The target is a DUF3853 family protein from the Chryseobacterium group.

Target sequence: MITKDTLIAHLTVEEFLSLQNRPIAKKYEYGIKGIAKIFGCSRDKAQKIKNSGDIDEAIYQNKNTIVIDVDRALVLFAENGKK

Starting antibody Fv, numbered sequentially along each chain: VH: QVQLQESGPGLVKPSETLSLTCTVSGGSVSTLAYQWGWIRQPPGKGLEWIGSIDGFRNTDYNPSLKSRVTISVDTSKNQFSLKMNSMTAADTAVYYCARGTVYEQDDSPENSTTMLLYWGQGTLVTVSS VL: QSALTQPPSVSGAPGQRVAISCTGSSANILKRYSVHWYQQLPRTAPKLLIYGGKLRPSGVPDRFSGSQSGTSASLVITGLQPEDEADYFCQSSEDNSNTLVFGTGTKVTVL

Structure prediction before any mutation:
Amino acid sequence: MITKDTLIAHLTVEEFLSLQNRPIAKKYEYGIKGIAKIFGCSRDKAQKIKNSGDIDEAIYQNKNTIVIDVDRALVLFAENGKK
Amino acid sequence: QVQLQESGPGLVKPSETLSLTCTVSGGSVSTLAYQWGWIRQPPGKGLEWIGSIDGFRNTDYNPSLKSRVTISVDTSKNQFSLKMNSMTAADTAVYYCARGTVYEQDDSPENSTTMLLYWGQGTLVTVSS
Amino acid sequence: QSALTQPPSVSGAPGQRVAISCTGSSANILKRYSVHWYQQLPRTAPKLLIYGGKLRPSGVPDRFSGSQSGTSASLVITGLQPEDEADYFCQSSEDNSNTLVFGTGTKVTVL
């Protein structure tokens, strides 16, 4: 258990990083099925989300390969849902 | 709302180069979410895809036109352009710009297709001496 | 020749049903790639009408429907209205999915 009395020399690297509130890894999803995973929806709905433009700034489409920044997509979707 | 507008000469002489520009408003030509395409339609005839460019500058061209077509982007003007060399009377057509997005079949990018949700109004280009 | 063939014309009276076929010349084109449909009203740009063989963009009435099976796809218009008089094009991909191909086009006439 980490308390205000814990010496820094007694922490694991993971414990130290958790105190700094750092993300461990950036998340990506792929393709229309990746959009469906992010939003917990059908593929048809995920395609409509892509078509809407609501998450454009989270998308990296290189030819027909789609990569999605998950955290960015969630933020953008919440912002555009208010409209 | 994204809007696309073609501009360029309505008349081109045989053997000369057509240069058309599509101005994008309500969105950015630099986005990595879409493809930007050119399509033409000879009067009274069907649609023919010319080519497209994406935000990574990947280009794809109709094989029948590839030797004389170049598509490019000007981010400072928020435009993308078509150059087509060696124009003939057969190239007389309405030219459209369009924005494409991917439809993905069966979780496979190699089986995906592009669909064209937003089109410009089109511009007639006549090739005549 | 075009890789996607459509009948040159179809016609129907107001309220009736018309169907437009789109047939691939290759066994792979419509078995592998989804078809999209465009409506082109006179002297206007094409408008996306159906995508992924069956899905409608926002604002397209449900009297427009699509299906795709084997080497063929179909657009069906029920409750035909005078404003449906237009040219209709199917579109898919050819070769490596990055190449677009349009069907030969069908003129729908409302009698």
């Amino acid at each position: 258990m980490i308390t205000k009395d814990t010496l820094i020399a007694h922490l694991t690297v993971e414990e130290f990083l958790s105190l700094q509130n750092r993300p461990i890894a950036k998340k990506y999803e792929y393709g229309i099925k990746g959009i469906a995973k992010i939003f917990g929806c059908s593929r048809d709905k995920a395609q409509k989300i892509k078509n809407s433009g609501d998450i454009d700034e989270a998308i990296y489409q290189n030819k027909n390969t789609i990569v999605i920044d998950v955290d960015r997509a969630l933020v953008l979707f919440a912002e555009n849902g208010k409209k | 709302q994204v809007q696309l507008q073609e501009s360029g000469p309505g008349l081109v002489k045989p053997s000369e180069t057509l240069s058309l520009t599509c101005t994008v408003s309500g969105g950015s030509v630099s986005t990595l979410a879409y493809q930007w395409g050119w399509i033409r339609q000879p009067p009274g005839k069907g649609l023919e895809w010319i080519g497209s460019i994406d935000g990574f500058r990947n280009t794809d061209y109709n094989p029948s036109l590839k030797s004389r077509v170049t598509i490019s982007v000007d981010t400072s003007k928020n435009q993308f352009s078509l150059k087509m060399n060696s124009m003939t009377a057969a190239d007389t057509a309405v030219y459209y710009c369009a924005r494409g997005t991917v439809y993905e079949q069966d979780d496979s990018p190699e089986n995906s297709t592009t669909m064209l949700l937003y089109w410009g109004q089109g511009t007639l280009v006549t090739v005549s001496s | 020749q075009s890789a996607l063939t459509q009948p040159p014309s179809v016609s129907g009276a107001p309220g009736q049903r018309v169907a437009i076929s789109c047939t691939g010349s290759s066994a792979n084109i419509l078995k592998r790639y989804s078809v999209h449909w465009y409506q082109q009203l006179p002297r206007t740009a094409p408008k996306l009408l159906i995508y992924g063989g069956k899905l409608r963009p926002s604002g397209v009435p449900d009297r427009f429907s699509g299906s795709q099976s084997g080497t063929s796809a179909s657009l069906v218009i029920t409750g035909l209205q005078p404003e449906d008089e237009a040219d209709y094009f199917c579109q898919s991909s050819e070769d490596n999915s990055n190449t677009l191909v349009f069907g030969t086009g069908t003129k729908v006439t409302v009698l």

All structures, and all gains, losses and ties in binding, are computed estimates rather than measurements.

The first candidate combines heavy L32D and D106R. Heavy Leu32 packs on target Tyr60 and shares a backbone hydrogen bond with Gln61, while heavy Asp106 grazes target Arg43. This pair is expected to lower affinity sharply. Heavy Asp32 keeps both contacts, and heavy Arg106 packs and hydrogen-bonds with target Arg43. A carboxylate against an aromatic ring, or two neighbouring positive charges, could be the cost.

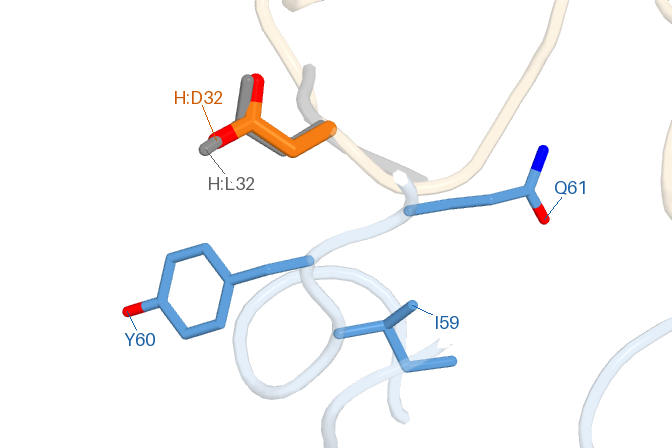
Heavy L32D beside target Ile59, Tyr60 and Gln61, with the old side chain gray, the new one orange and target residues blue. Each close-up shows one of several predicted models, with close polar atoms joined by dashes; a bond that most other predictions lack is treated as absent in the text.

Heavy L32I changes the same leucine, and heavy D54S replaces an aspartate that hydrogen-bonds to the backbone of target Lys63. The variant looks like a much worse binder than the running best, still the starting design. It yields no reliable pose, so contacts cannot explain the result.

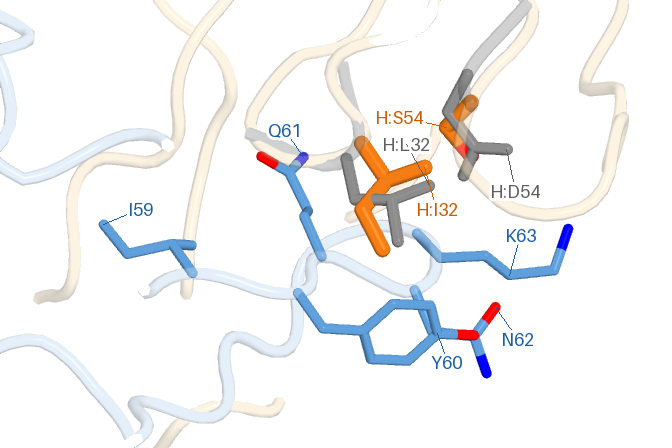
Heavy L32I and D54S with target residues Ile59 to Lys63.

Heavy A33V, F56Y and N58R come next. Heavy Ala33 bonds through its backbone to target Lys50 and packs on Asp56 and Ile59. Heavy Phe56 lies against target Gln61 and Asn62, and heavy Asn58 bonds to target Asn62 and touches Lys63. The set is predicted to be strongly detrimental to binding. Heavy Val33 loses its hydrogen bond, heavy Tyr56 leaves target Gln61, and heavy Asp54 and Asp60 both release target Lys63. The larger side chains may displace these loops.

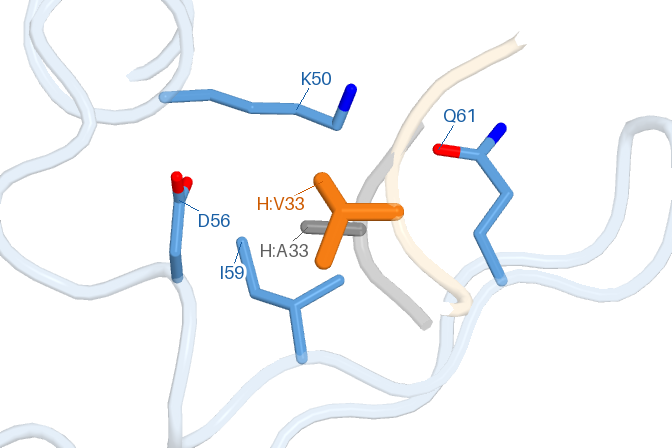
Heavy A33V with target Lys50, Asp56, Ile59 and Gln61.

Heavy T59W alters a threonine that brushes target Lys63, and light Y51T a framework tyrosine that packs on target Gln47 and hydrogen-bonds to Asn51. This variant probably binds far worse. The tryptophan gains nothing, and light Thr51, apparently too short, makes no lasting contact.

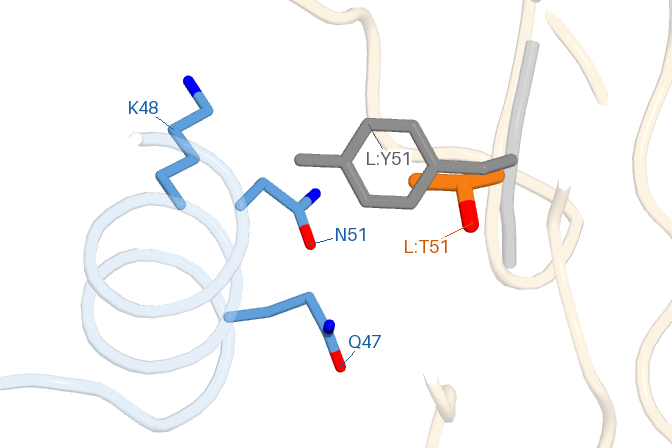
Light Y51T with target Gln47, Lys48 and Asn51.

Heavy L32M and D54N revisit the residues facing target Tyr60 and Lys63. They are expected to reduce affinity greatly. Methionine preserves the leucine's contacts, but heavy Asn54 switches to target Asn62, and heavy Asn58 comes off target Lys63. Removing a negative charge near that lysine may be responsible.

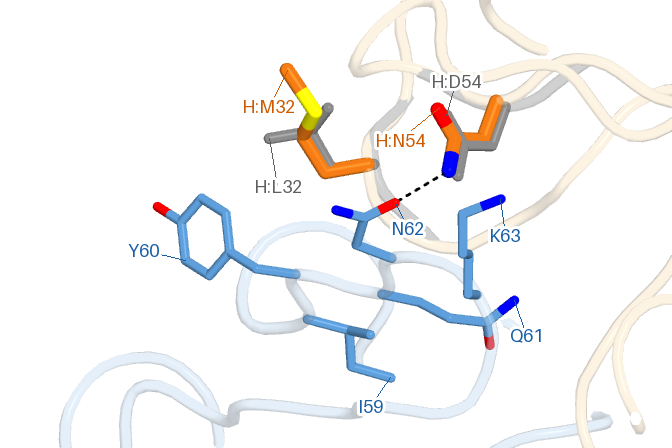
Heavy L32M and D54N with target residues Ile59 to Lys63.

Heavy L32Y puts a ring in place of the leucine on target Tyr60, and heavy L117Q replaces a CDR-H3 leucine that scarcely reaches target Asn51. The variant looks like a better binder, and becomes the running best. Heavy Tyr32 retains the old contacts, heavy Phe56 joins it on target Tyr60, and heavy Gln117 bonds to the backbone of target Asn51. The aromatic cluster, the new polar contact or both could account for the gain.

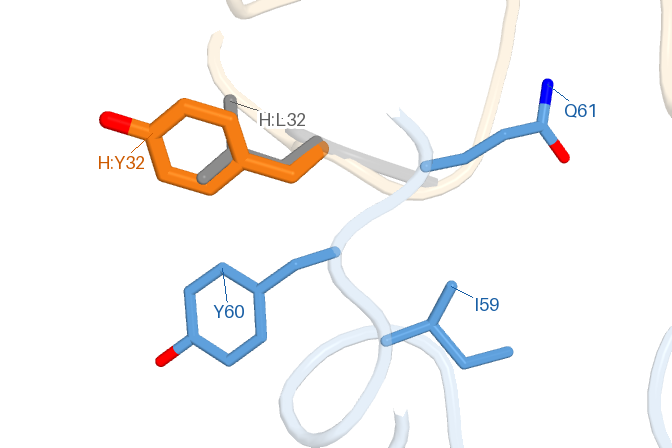
Heavy L32Y with target Ile59, Tyr60 and Gln61.

On this background, heavy Y34H changes a tyrosine that packs and hydrogen-bonds with target Asp56, and heavy N58L the asparagine bonded to target Asn62. Together they are predicted to harm binding severely. Histidine keeps both contacts, but leucine cannot form the asparagine's bond, and heavy Phe56 slips off target Tyr60. A loosened CDR-H2 is a plausible cause.

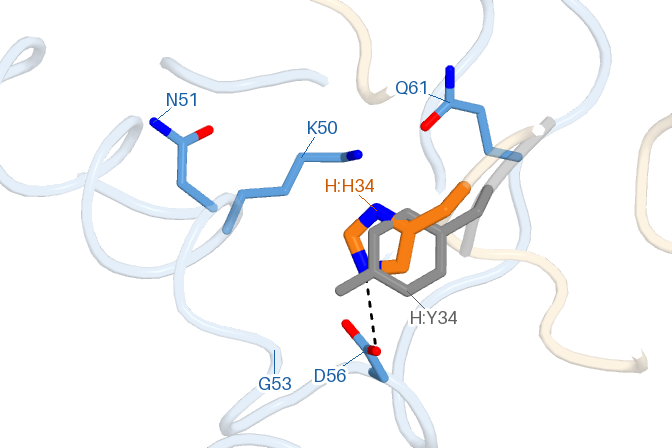
Heavy Y34H with target Lys50, Asn51, Gly53, Asp56 and Gln61.

Heavy D54N returns with heavy F56I, changing the aspartate at target Lys63 and the ring that now spans target Tyr60, Gln61 and Asn62. Binding is probably much weaker. Heavy Asn54 again turns to target Asn62, and heavy Ile56 touches only that residue, suggesting it cannot cover the same surface as a ring.

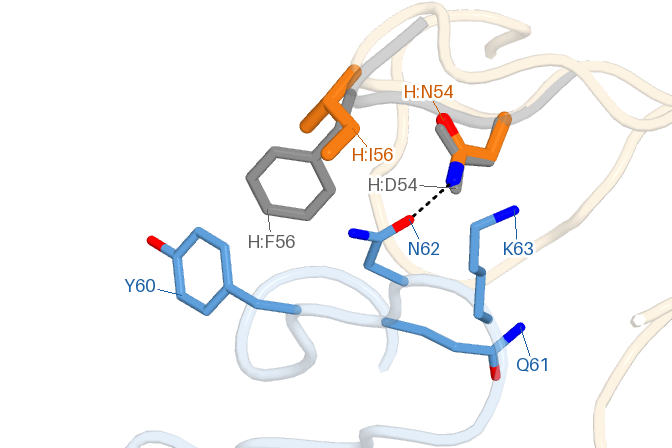
Heavy D54N and F56I with target Tyr60, Gln61, Asn62 and Lys63.

Heavy D54Q and F56I replace the same two CDR-H2 contacts. This pairing is expected to cut affinity steeply. Heavy Gln54 keeps the bond to target Lys63, but heavy Ile56 has no stable contact, and heavy Tyr32 loses its backbone bond to target Gln61. The Lys63 bond alone seems insufficient to hold this region.

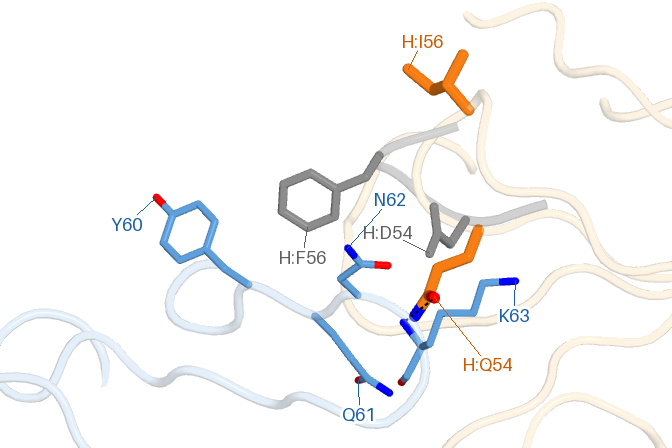
Heavy D54Q and F56I with target Tyr60, Gln61, Asn62 and Lys63.

Heavy T31S and S108P affect a threonine grazing target Asp56 and a serine with no regular contact. The variant looks like a worse binder than the running best. Neither new residue engages the target. CDR-H3 gains bonds to target Lys33 and Arg43, but loses packing on Lys33 and a bond to Asn64, perhaps because proline reshapes the loop.

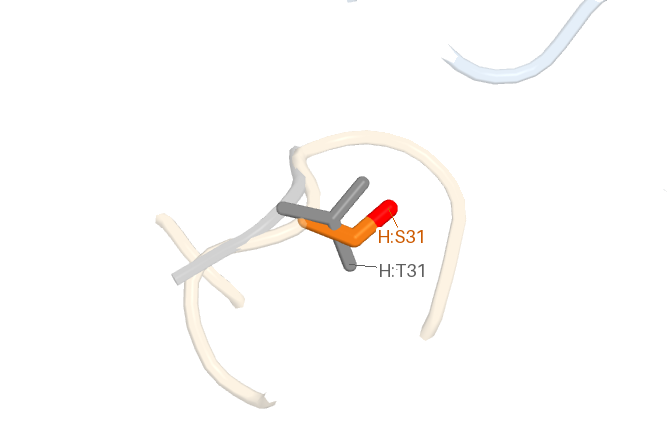
Heavy T31S, with the old binder superposed on the new pose and no target residue near enough to draw.

The next candidate carries heavy T101V, heavy V102L and light L55M. Heavy Thr101 hydrogen-bonds to target Lys50, and heavy Val102 bonds through its backbone to target Gln47 while packing on Gln61, Asn64 and Ile66. Light Leu55 rests on target Asp44. The combination is predicted to benefit binding, and all three are carried into the running best. Heavy Val101 trades its bond for packing on target Asn51, while the other two keep their partners. Closer nonpolar packing may be the reason, though no single substitution can be credited.

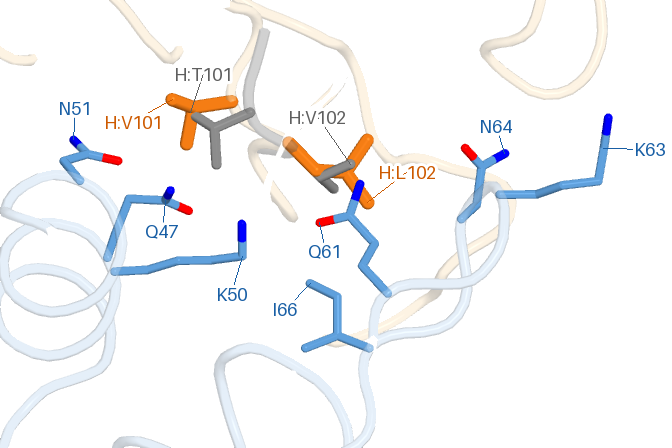
Heavy T101V and V102L with target Gln47, Lys50, Asn51, Gln61, Lys63, Asn64 and Ile66.

Heavy F56Y changes the ring spanning target Tyr60 to Asn62, and heavy M115F a methionine at the fringe of target Gln47 and Asn51. The variant probably binds about equally and is not kept. Heavy Tyr56 holds target Gln61 and Asn62 but not Tyr60, and heavy Phe115 stays peripheral. Heavy Asp54 loses its bond to target Lys63, so that bond appears dispensable here.

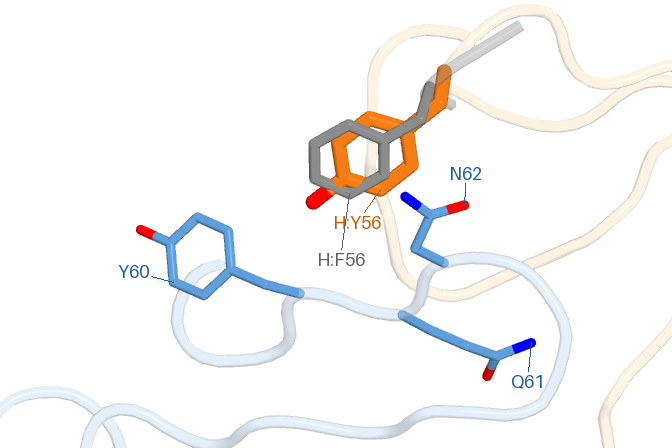
Heavy F56Y with target Tyr60, Gln61 and Asn62.

Light K54Y, S93N and E94V replace three residues without persistent target contacts. They are expected to leave affinity intact, and the running best stands. Light Tyr54 packs and hydrogen-bonds with target Asp44, while the other two stay clear. Extra contacts here seem to add little.

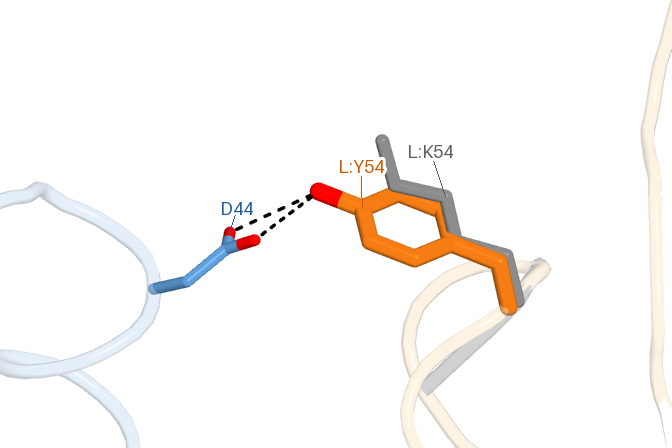
Light K54Y with target Asp44.

Heavy A33T, heavy D54W and light Y51Q alter the alanine against target Asp56 and Ile59, the aspartate at target Lys63 and the tyrosine bonded to target Asn51. This looks like a far worse binder. Heavy Thr33 shifts from target Asp56 to Gln61, heavy Trp54 merely packs on target Lys63, and light Gln51 loses its bond. Heavy Tyr32 and Phe56 also lose contacts with target Gln61, which suggests crowding.

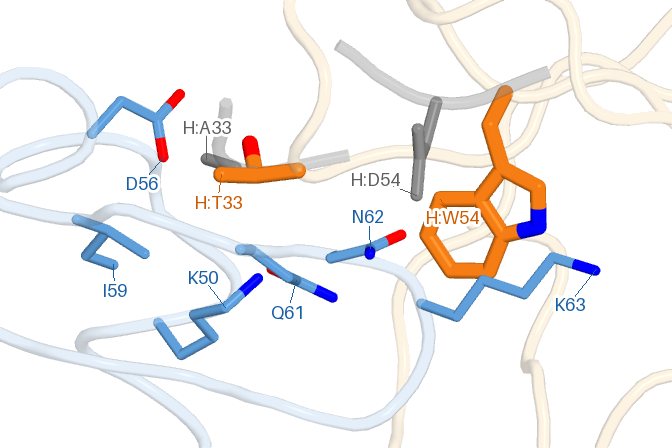
Heavy A33T and D54W with target Lys50, Asp56, Ile59, Gln61, Asn62 and Lys63.

Heavy R99L replaces an arginine just touching target Asn51, and heavy Y103N a tyrosine packed on target Gln47. The pair is predicted to be highly detrimental to binding. Heavy Asn103 still meets target Gln47, but neither heavy Leu99 nor Val101 holds target Asn51. The smaller side chains may leave CDR-H3 less well supported.

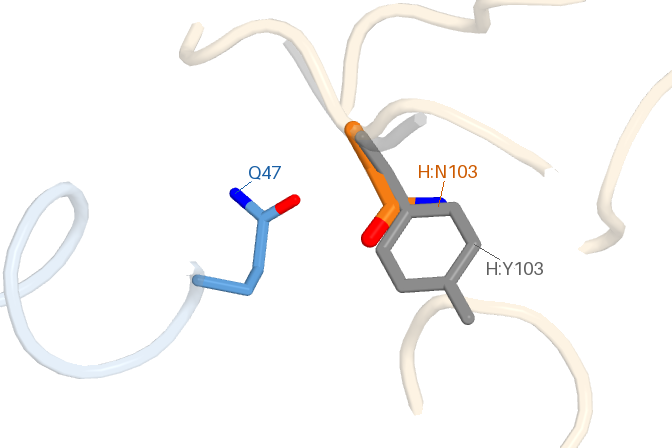
Heavy Y103N with target Gln47.

Heavy T31S and M115F, both at marginal contacts, now accompany heavy E104Q. Heavy Glu104 packs on target Gly31 and Ile32 and hydrogen-bonds with Ile32 and Gln47. Binding is probably about the same, and the candidate is not adopted. Heavy Gln104 keeps both bonds and adds others to target Arg43 and Asn64, so the charge appears optional. The other two positions remain marginal.

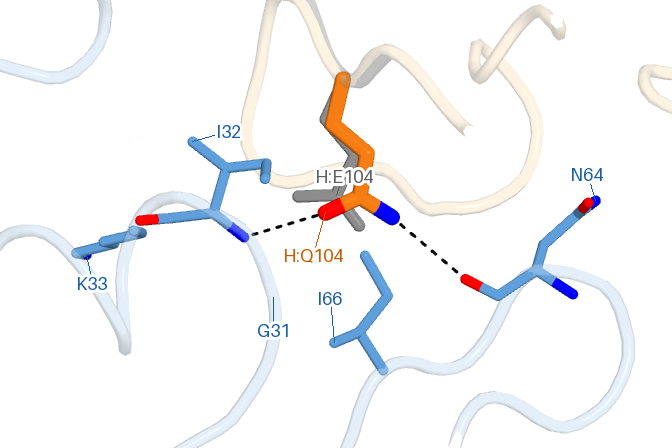
Heavy E104Q with target Gly31, Ile32, Lys33, Asn64 and Ile66.

Heavy E104L changes that glutamate again, alongside heavy D107E and light S97R. Heavy Asp107 packs on target Lys33 and forms a salt bridge with Arg43, and light Ser97 skims target Asn64. The set is expected to lower affinity. Heavy Leu104 cannot bond to the backbone of target Ile32, heavy Glu107 loses both partners despite keeping its charge, and light Arg97 adds nothing. Either polar loss could explain the drop.

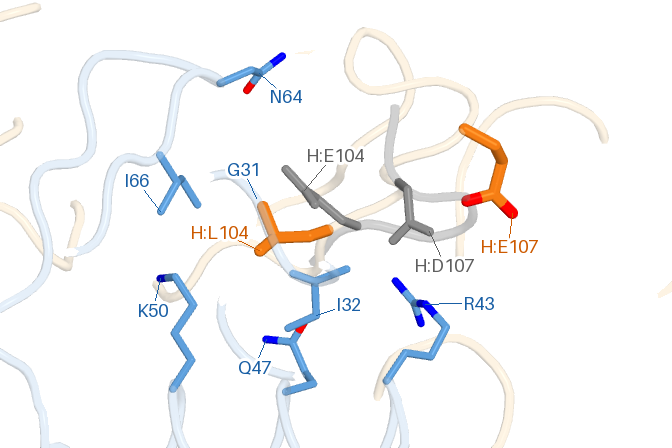
Heavy E104L and D107E with target Gly31, Ile32, Arg43, Gln47, Lys50, Asn64 and Ile66.

Heavy D60E, L102P and P109R change an aspartate that now lacks a steady partner, the leucine on target Gln61, Asn64 and Ile66, and a proline on target Asn64. The variant looks like a much worse binder than the running best. Heavy Glu60 stays unengaged, heavy Pro102 leaves target Asn64, and heavy Arg109 hardly reaches it. Lost packing and altered loop geometry are likely causes.

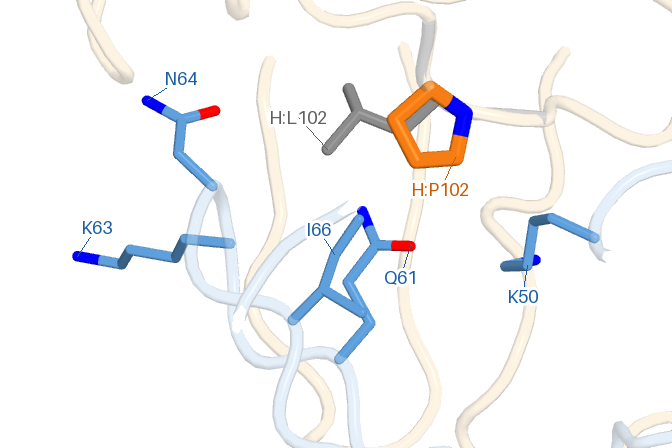
Heavy L102P with target Lys50, Gln61, Lys63, Asn64 and Ile66.

The best design overall carries heavy L32Y, T101V, V102L and L117Q with light L55M. It has a confidently modelled interface and is predicted to bind far better than the start.

Its sequence: VH: QVQLQESGPGLVKPSETLSLTCTVSGGSVSTYAYQWGWIRQPPGKGLEWIGSIDGFRNTDYNPSLKSRVTISVDTSKNQFSLKMNSMTAADTAVYYCARGVLYEQDDSPENSTTMLQYWGQGTLVTVSS VL: QSALTQPPSVSGAPGQRVAISCTGSSANILKRYSVHWYQQLPRTAPKLLIYGGKMRPSGVPDRFSGSQSGTSASLVITGLQPEDEADYFCQSSEDNSNTLVFGTGTKVTVL

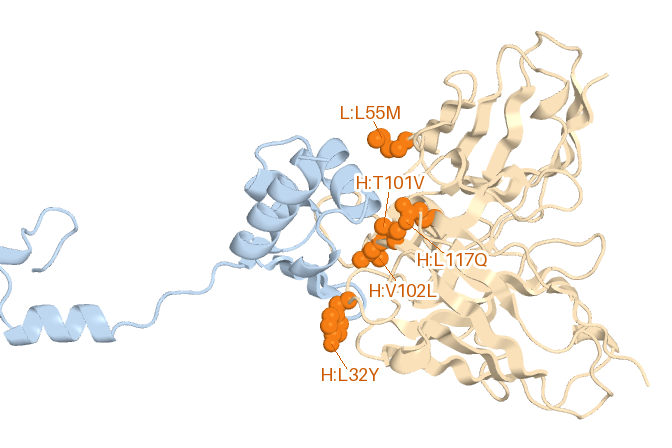
The final complex, with the target pale blue, the binder pale orange and side chains that differ from the start as orange spheres.

Because the substitutions come in groups, preferences at single positions are inferred. Around the target's Ile59 to Asn62 strand, the predictions favor aromatic rings at heavy 32 and 56, a small alanine at heavy 33 and tyrosine at heavy 34 for target Asp56. Beside target Asn62 and Lys63, they favor heavy Asp54 and Asn58; every candidate replacing either fares far worse.

Along the target helix bearing Gln47 and Asn51, they favor nonpolar side chains at heavy 101 and 102, tyrosines at heavy 103 and light 51, and a hydrogen-bonding glutamine at heavy 117, with light Met55 on target Asp44. Heavy 104 suits glutamate or glutamine for the backbone of target Ile32, and heavy 107 suits aspartate for target Arg43. The predictions argue against enlarging heavy 33, removing the interface rings or adding prolines to CDR-H3, and show little return from extra contacts at the rim.